Substitutions in an antibody Fv against a Pseudomonas Tox-REase-7 domain-containing protein

The antibody covered a largely polar surface of the Pseudomonas Tox-REase-7 domain-containing protein, made up of helical segments, adjoining loops and a short stretch of strand. All structures and binding effects described here were predicted by computation, and none was measured in a laboratory.

Target sequence: MKFDGIEDINGITLIDRKTALTTFDKQIQSVQRVSAALKQNPGVKAVFEFPNQKAADRATDILVEQNIRNISVRVAP

Starting Fv: VH: EVKLVESGGGLVQPGGSLKLSCATSGFTFSDYNMYWVRQNSEKRLEWVAFILSSNNYPFYADIVKGRFTISRDNAKNTLYLQMSRLKSEDTAMYYCTRMVELYDPDEGQVDAIGDWGQGTLVTVSA VL: DIQMTQTTSSLSASLGDRVTISCRASQDISNELNWYQQKPDGTVKLLIFYASNLESGVPSRFSGSGSGTDYSLTISNLEQEDIATYFCQQMYRYYLTFGGGTKLEIL

Co-folded model of the target and the binder:
């Protein structure tokens, strides 16, 4: 998965813009691999950006159901 | 020093309402997922609600959905639980808790409920 | 829901003893198992995280072990301050579940 790096005061935040997050197996497996990589790199954060609140809320529900704790969600119109 | 101080508990009749507060200090409140966990008279612990730090998105245990509302005020470093339509089975000690990031040598970053308040007692009695 | 079972609800032991408290999960939880101590005054603290890691400030006489569905907390050289109820809790899901607790008393 490819990210744009953004340096902040305390580390690097990787940002990935998505139209939607779905429960399709290949997408979930990719997100789980990102999560595992982040666990090995505690100075790195990841954010998924979505075009609207509905897409962001669905993504939040999916991440929680998959027990993914180290990827956050925000709206970026 | 991390501090979590619950308040707002008390005696209430069935069908009543209470609002619990958890005043926090000693950490950057807005960075952490927070839970309400309760302990009943049989000493069983159960999660009630949690709220994500990243987007303030709340989740609820099925038994409290539609009756309880979790919220946070990051400017006041305070977590809340609004309880409505209270039932006798809601009688419990309510704990404010913080999810923390810890480290395992093999897995890397892992999570735990790392801090607990002293609790505030809610008694629902006719 | 992931059920956490502590079959021993109460345990009595003497100072200096070694005790083991068991916890079983209803499914594999991949070592995402924490142990908590609740003192008689109601205060709760984390002892062990991710099955076997000691939390900062916890005495080395506490240890955790296990994998899959079966986990244990061991207290060596039991001291008076260890009078408490011990709970296991799975972190495999956001939807936390706890064991029923094991109350430790010292004779």
């Amino acid at each position: 998965m490819k990210f744009d790096g953004i340096e902040d005061i305390n580390g690097i935040t990787l940002i990935d813009r998505k139209t939607a997050l779905t429960t399709f197996d290949k997408q979930i497996q990719s997100v789980q691999r990102v999560s595992a990589a982040l666990k090995q790199n505690p100075g790195v954060k990841a954010v998924f950006e979505f075009p609207n609140q509905k897409a962001a809320d669905r993504a939040t529900d999916i991440l929680v159901e998959q027990n993914i704790r180290n990827i956050s969600v925000r709206v970026a119109p | 020093e991390v501090k979590l101080v619950e308040s707002g508990g008390g005696l209430v009749q069935p069908g009543g309402s209470l609002k619990l507060s958890c005043a926090t200090s000693g950490f950057t409140f807005s960075d952490y997922n927070m839970y309400w966990v309760r302990q009943n008279s049989e000493k069983r612990l159960e999660w009630v609600a949690f709220i994500l730090s990243s987007n303030n998105y709340p989740f609820y245990a099925d038994i409290v959905k539609g009756r309880f509302t979790i919220s946070r005020d990051n400017a006041k470093n305070t977590l809340y639980l609004q309880m409505s339509r209270l039932k006798s089975e809601d009688t419990a000690m309510y704990y404010c808790t913080r999810m923390v990031e810890l480290y395992d040598p093999d897995e890397g970053q892992v999570d735990a409920i790392g801090d607990w308040g002293q609790g505030t007692l809610v008694t629902v009695s006719a | 829901d992931i059920q956490m079972t502590q079959t021993t609800s109460s345990l009595s032991a003497s100072l200096g003893d070694r005790v083991t408290i068991s916890c079983r999960a209803s499914q594999d939880i991949s070592n995402e198992l924490n142990w908590y101590q609740q003192k008689p005054d109601g205060t709760v603290k984390l002892l062990i995280f991710y099955a076997s890691n000691l939390e900062s400030g916890v005495p080395s006489r506490f240890s955790g072990s296990g994998s899959g569905t079966d986990y244990s907390l061991t207290i060596s050289n039991l001291e008076q301050e260890d009078i408490a109820t011990y709970f296991c809790q799975q972190m495999y899901r956001y939807y936390l579940t706890f064991g029923g607790g094991t109350k430790l008393e010292i004779l």

Antibody residues are marked HC (heavy chain) or LC (light chain), and unmarked residues belong to the target. Numbering is sequential along each chain. Each design made one substitution in the reference, the best design so far, which was initially the starting Fv.

1. HC Tyr57→Phe removed the hydroxyl from a CDR-H2 residue that lay against Asp57, Thr60 and Asp61 and hydrogen-bonded to Asp61. Computed binding went down sharply. The complex could no longer be modelled with confidence, suggesting that this acidic patch needed a hydrogen-bond donor.

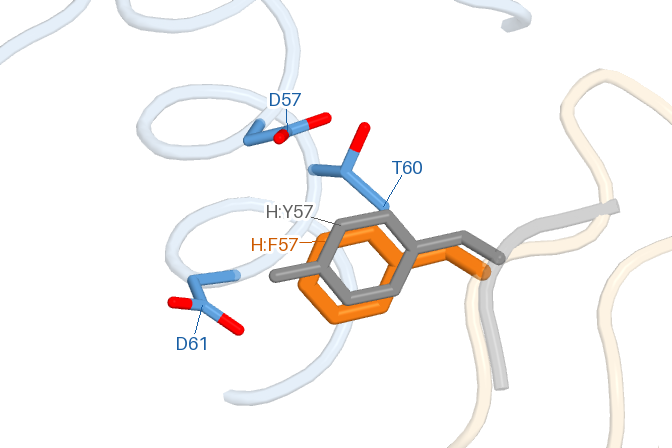
HC Tyr57→Phe, with the old side chain in gray, the new one in orange and target Asp57, Thr60 and Asp61 in blue. These views use one predicted model apiece and draw its polar contacts as dashes; the description keeps to bonds found in a majority of the models.

2. LC Tyr95→Pro replaced a CDR-L3 ring that rested on Val64. The substitution was predicted to impair binding. Proline made no lasting target contact, and although hydrogen bonds to Asn67 appeared elsewhere, some packing on Arg69 and the salt bridge from LC Arg93 to Glu65 disappeared. Removing the ring and constraining the backbone may both have contributed.

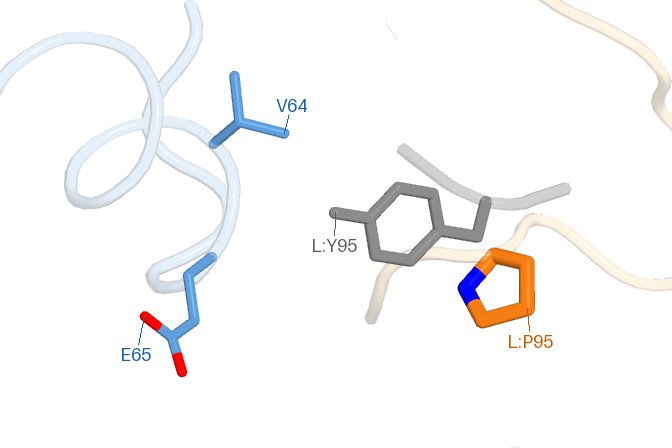
LC Tyr95→Pro with target Val64 and Glu65.

3. HC Ser54→Arg put a long, charged side chain where a small CDR-H2 residue touched Ser72. It was predicted to be harmful. Arginine hydrogen-bonded to Ser72, but LC Arg93 lost its salt bridge and LC Tyr94 its packing on Asn67 and Arg69. The added bulk may have shifted the Fv on the target.

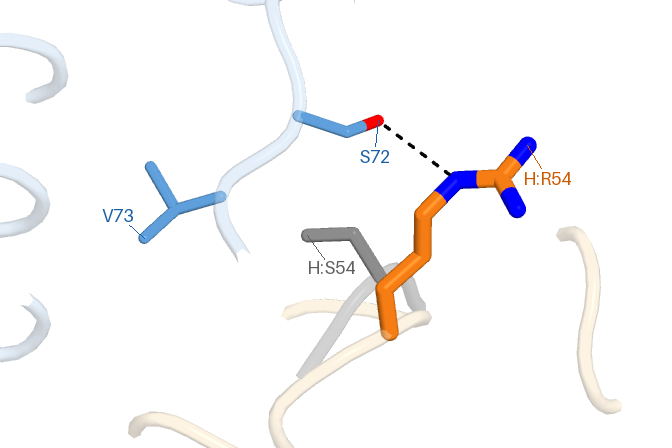
HC Ser54→Arg with target Ser72 and Val73.

4. LC Met91→Tyr altered a CDR-L3 residue that lay against Arg69 and made a backbone hydrogen bond to it. Computed binding fell. Tyrosine retained those contacts and added a backbone bond to Asn67, but HC Met99 and LC Tyr94 stopped packing against Arg69, possibly because the ring crowded them.

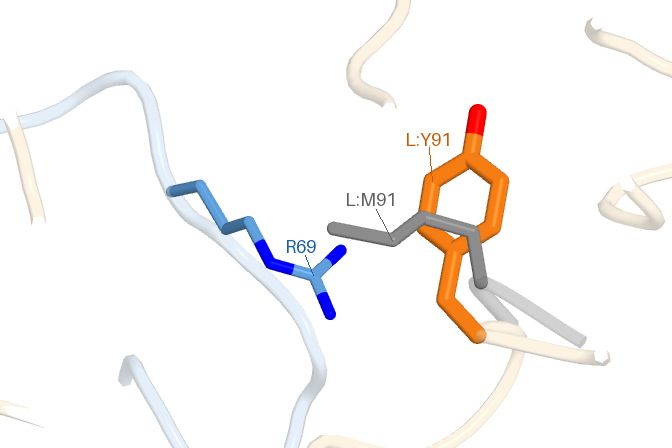
LC Met91→Tyr with target Arg69.

5. HC Asp111→Glu lengthened a CDR-H3 side chain that packed against Arg69 and formed a salt bridge with it. This design was predicted to bind less well than the reference. Glutamate preserved both interactions, yet HC Met99 and LC Met91 lost their packing on Arg69. The extra methylene perhaps disturbed the fit around the arginine.

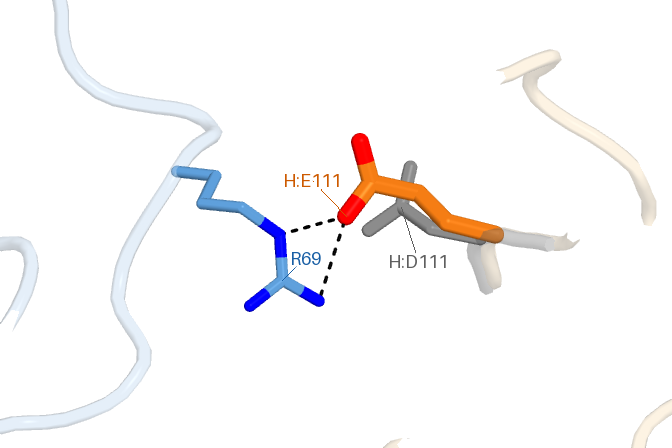
HC Asp111→Glu with target Arg69.

6. LC Tyr92→Ile changed a CDR-L3 residue that made a backbone hydrogen bond to Asn67. The substitution was predicted to be harmless but offered no gain, so the reference stood. Isoleucine only grazed Asn67 and Arg69. New contacts from LC Glu32 to Asn67 and from LC Arg93 to Val64 and Glu65 may have offset those lost around Asn67 and Arg69.

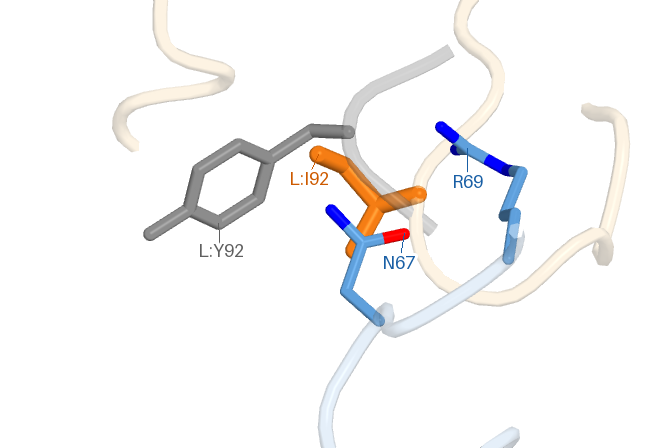
LC Tyr92→Ile with target Asn67 and Arg69.

7. LC Tyr94→Val shortened a CDR-L3 residue that spanned Val64, Asn67 and Arg69 and made a backbone hydrogen bond to Asn67. A large drop in computed binding followed. No reliable bound arrangement emerged, probably because a small, branched side chain could not fill the space left by the ring.

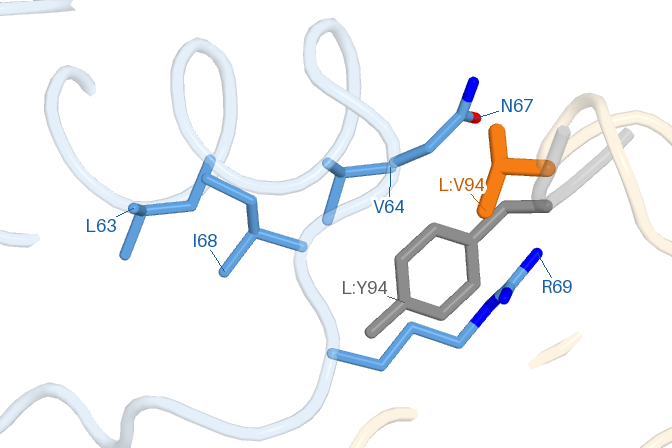
LC Tyr94→Val with target Leu63, Val64, Asn67, Ile68 and Arg69.

8. LC Tyr92→Pro replaced the same tyrosine as design 6, with its backbone bond to Asn67. It was predicted to impair binding severely. That bond survived, but the Glu65 salt bridge and some packing on Arg69 did not. Because isoleucine had been tolerated, proline's backbone constraint was a likelier cause than loss of the aromatic ring.

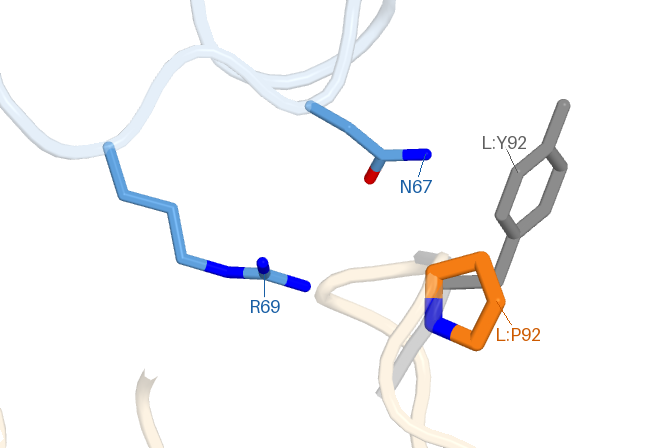
LC Tyr92→Pro with target Asn67 and Arg69.

9. HC Tyr57→Arg placed a positive charge where tyrosine had touched Asp57, Thr60 and Asp61. Computed binding went up, and this design became the reference. Arginine lay along Asp57 and Thr60 and formed salt bridges with Asp57 and Asp61, while HC Phe59 gained contact with Asp61. The order of arginine over tyrosine over phenylalanine suggested that the patch favored a hydrogen-bond donor, preferably a charged one.

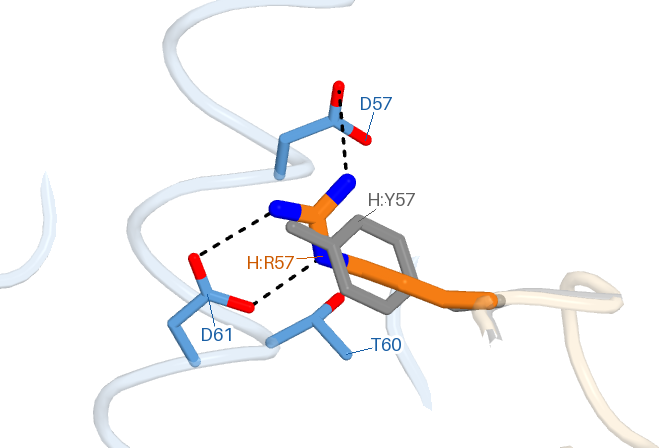
HC Tyr57→Arg with target Asp57, Thr60 and Asp61.

10. HC Met99→Leu exchanged a flexible CDR-H3 side chain resting on Arg69 for a branched one. It was predicted to improve binding and joined HC Arg57 in the reference. Leucine scarcely reached Arg69, LC Glu32 lost its salt bridge to that residue, and LC Met91 and LC Tyr94 lost some packing. These contacts did not explain the gain.

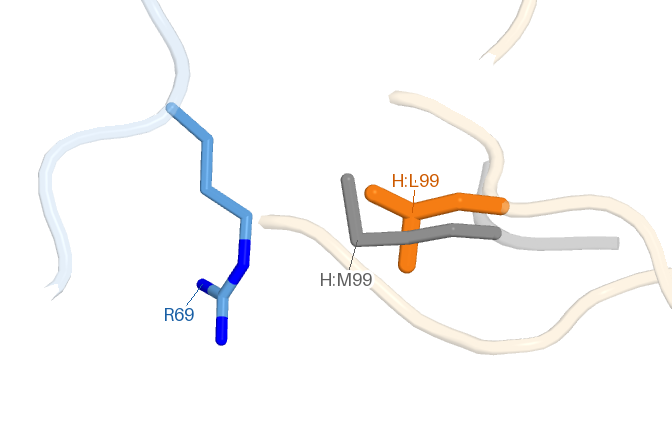
HC Met99→Leu with target Arg69.

11. HC Gln109→Thr shortened a CDR-H3 residue that lay against Lys39 and shared a backbone-to-backbone hydrogen bond with it. Computed binding was essentially unchanged, and the substitution was not retained. Threonine packed against Pro42 instead but kept the backbone bond, which may have mattered more than the side chain.

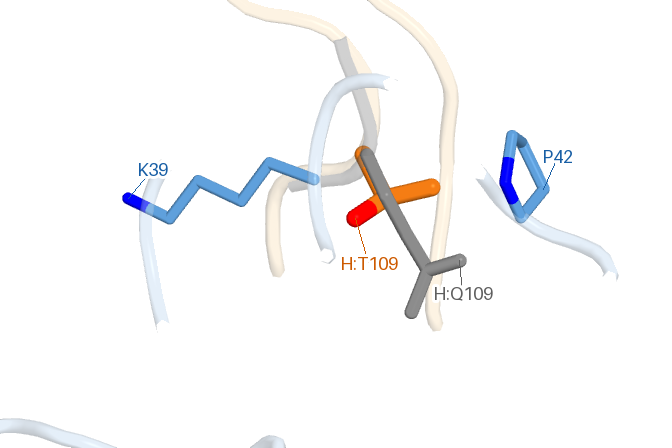
HC Gln109→Thr with target Lys39 and Pro42.

12. HC Phe50→Leu removed a CDR-H2 ring that only brushed Val64 in the reference. The predicted effect was harmful. Leucine had no stable contact with the target. So little direct contact was lost that the ring may have served mainly to support neighboring antibody residues.

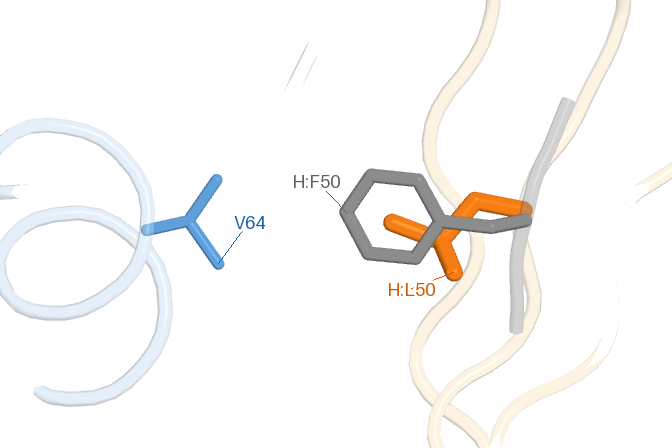
HC Phe50→Leu with target Val64.

13. HC Asp104→Asn neutralized a CDR-H3 residue with no persistent target contact. It was predicted to make little difference, and the reference was kept. Asparagine likewise stayed clear of the target, so the charge here was probably unimportant to the interface.

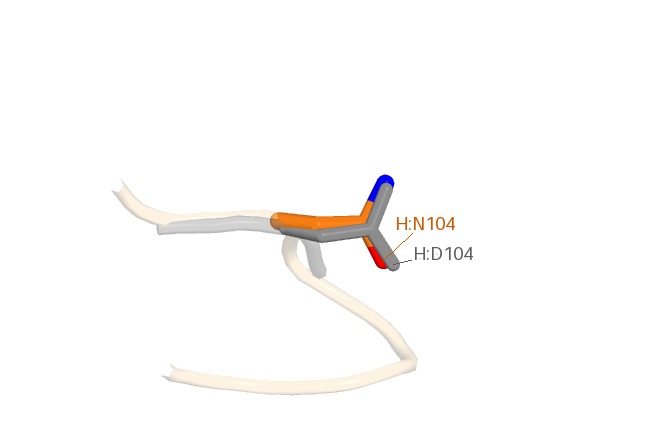
HC Asp104→Asn, with no target residue near enough to be drawn.

14. LC Tyr94→Phe took the hydroxyl from a residue that now rested on Val64 and Glu65 and still made a backbone bond to Asn67. Computed binding went down. Phenylalanine kept the Val64 and Asn67 contacts but lost Glu65, although the LC Arg93 salt bridge and LC Met91 packing on Arg69 returned. Together with the valine result, this suggested that both ring and hydroxyl contributed.

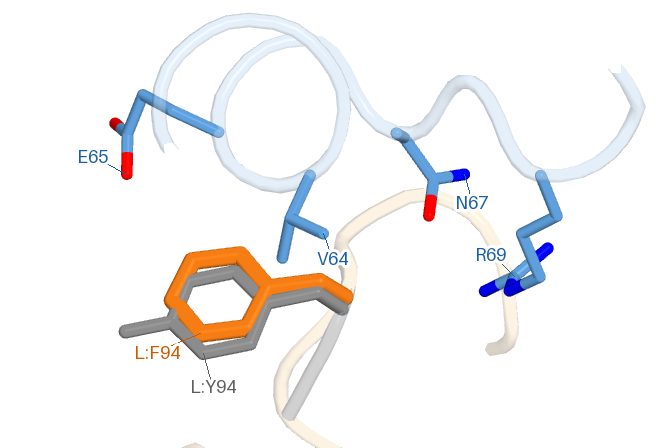
LC Tyr94→Phe with target Val64, Glu65, Asn67 and Arg69.

15. HC Leu99→Asn introduced a polar side chain where leucine had just grazed Arg69. The substitution was predicted to be neutral, and leucine was retained. Asparagine made no lasting target contact, and HC Asp111 lost its salt bridge to Arg69, while LC Met91 gained packing and LC Arg93 a backbone bond there. Since leucine and asparagine fared alike, a side chain shorter than methionine may have mattered more than polarity.

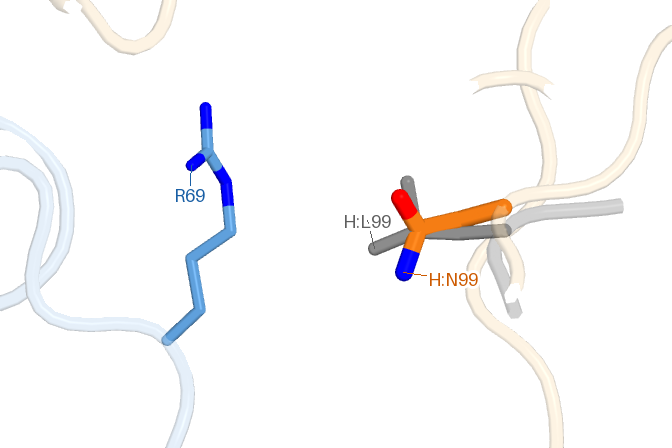
HC Leu99→Asn with target Arg69.

The best design overall was design 10, which combined HC Tyr57→Arg and HC Met99→Leu. It was predicted to bind far better than the starting Fv, and its interface was modelled with confidence.

Final Fv: VH: EVKLVESGGGLVQPGGSLKLSCATSGFTFSDYNMYWVRQNSEKRLEWVAFILSSNNRPFYADIVKGRFTISRDNAKNTLYLQMSRLKSEDTAMYYCTRLVELYDPDEGQVDAIGDWGQGTLVTVSA VL: DIQMTQTTSSLSASLGDRVTISCRASQDISNELNWYQQKPDGTVKLLIFYASNLESGVPSRFSGSGSGTDYSLTISNLEQEDIATYFCQQMYRYYLTFGGGTKLEIL

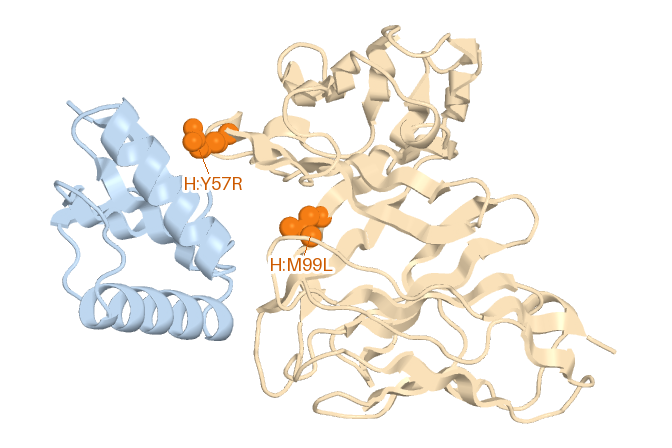
The whole final complex, with the target in pale blue, the Fv in pale orange and the side chains that differ from the start as orange spheres.

The predictions favored a binder that met Asp57 and Asp61 with a positively charged donor, HC Arg57, alongside HC Asn55 and HC Phe59 on Thr60. Near Val64 they favored aromatic residues: tyrosine at LC 94 and phenylalanine at HC 50. Around Arg69 they preferred aspartate to glutamate at HC 111, methionine to tyrosine at LC 91, and a compact leucine or asparagine at HC 99. Backbone hydrogen bonds tied CDR-L3 to Asn67 and Arg69, and CDR-H3 to Lys39 and Gln40, with a salt bridge from HC Glu107 to Lys39. LC 92, HC 104 and HC 109 each tolerated another side chain. The predictions disfavored proline at LC 92 or LC 95, a bulky arginine at HC 54, and phenylalanine in place of a hydrogen-bonding side chain at HC 57 or LC 94.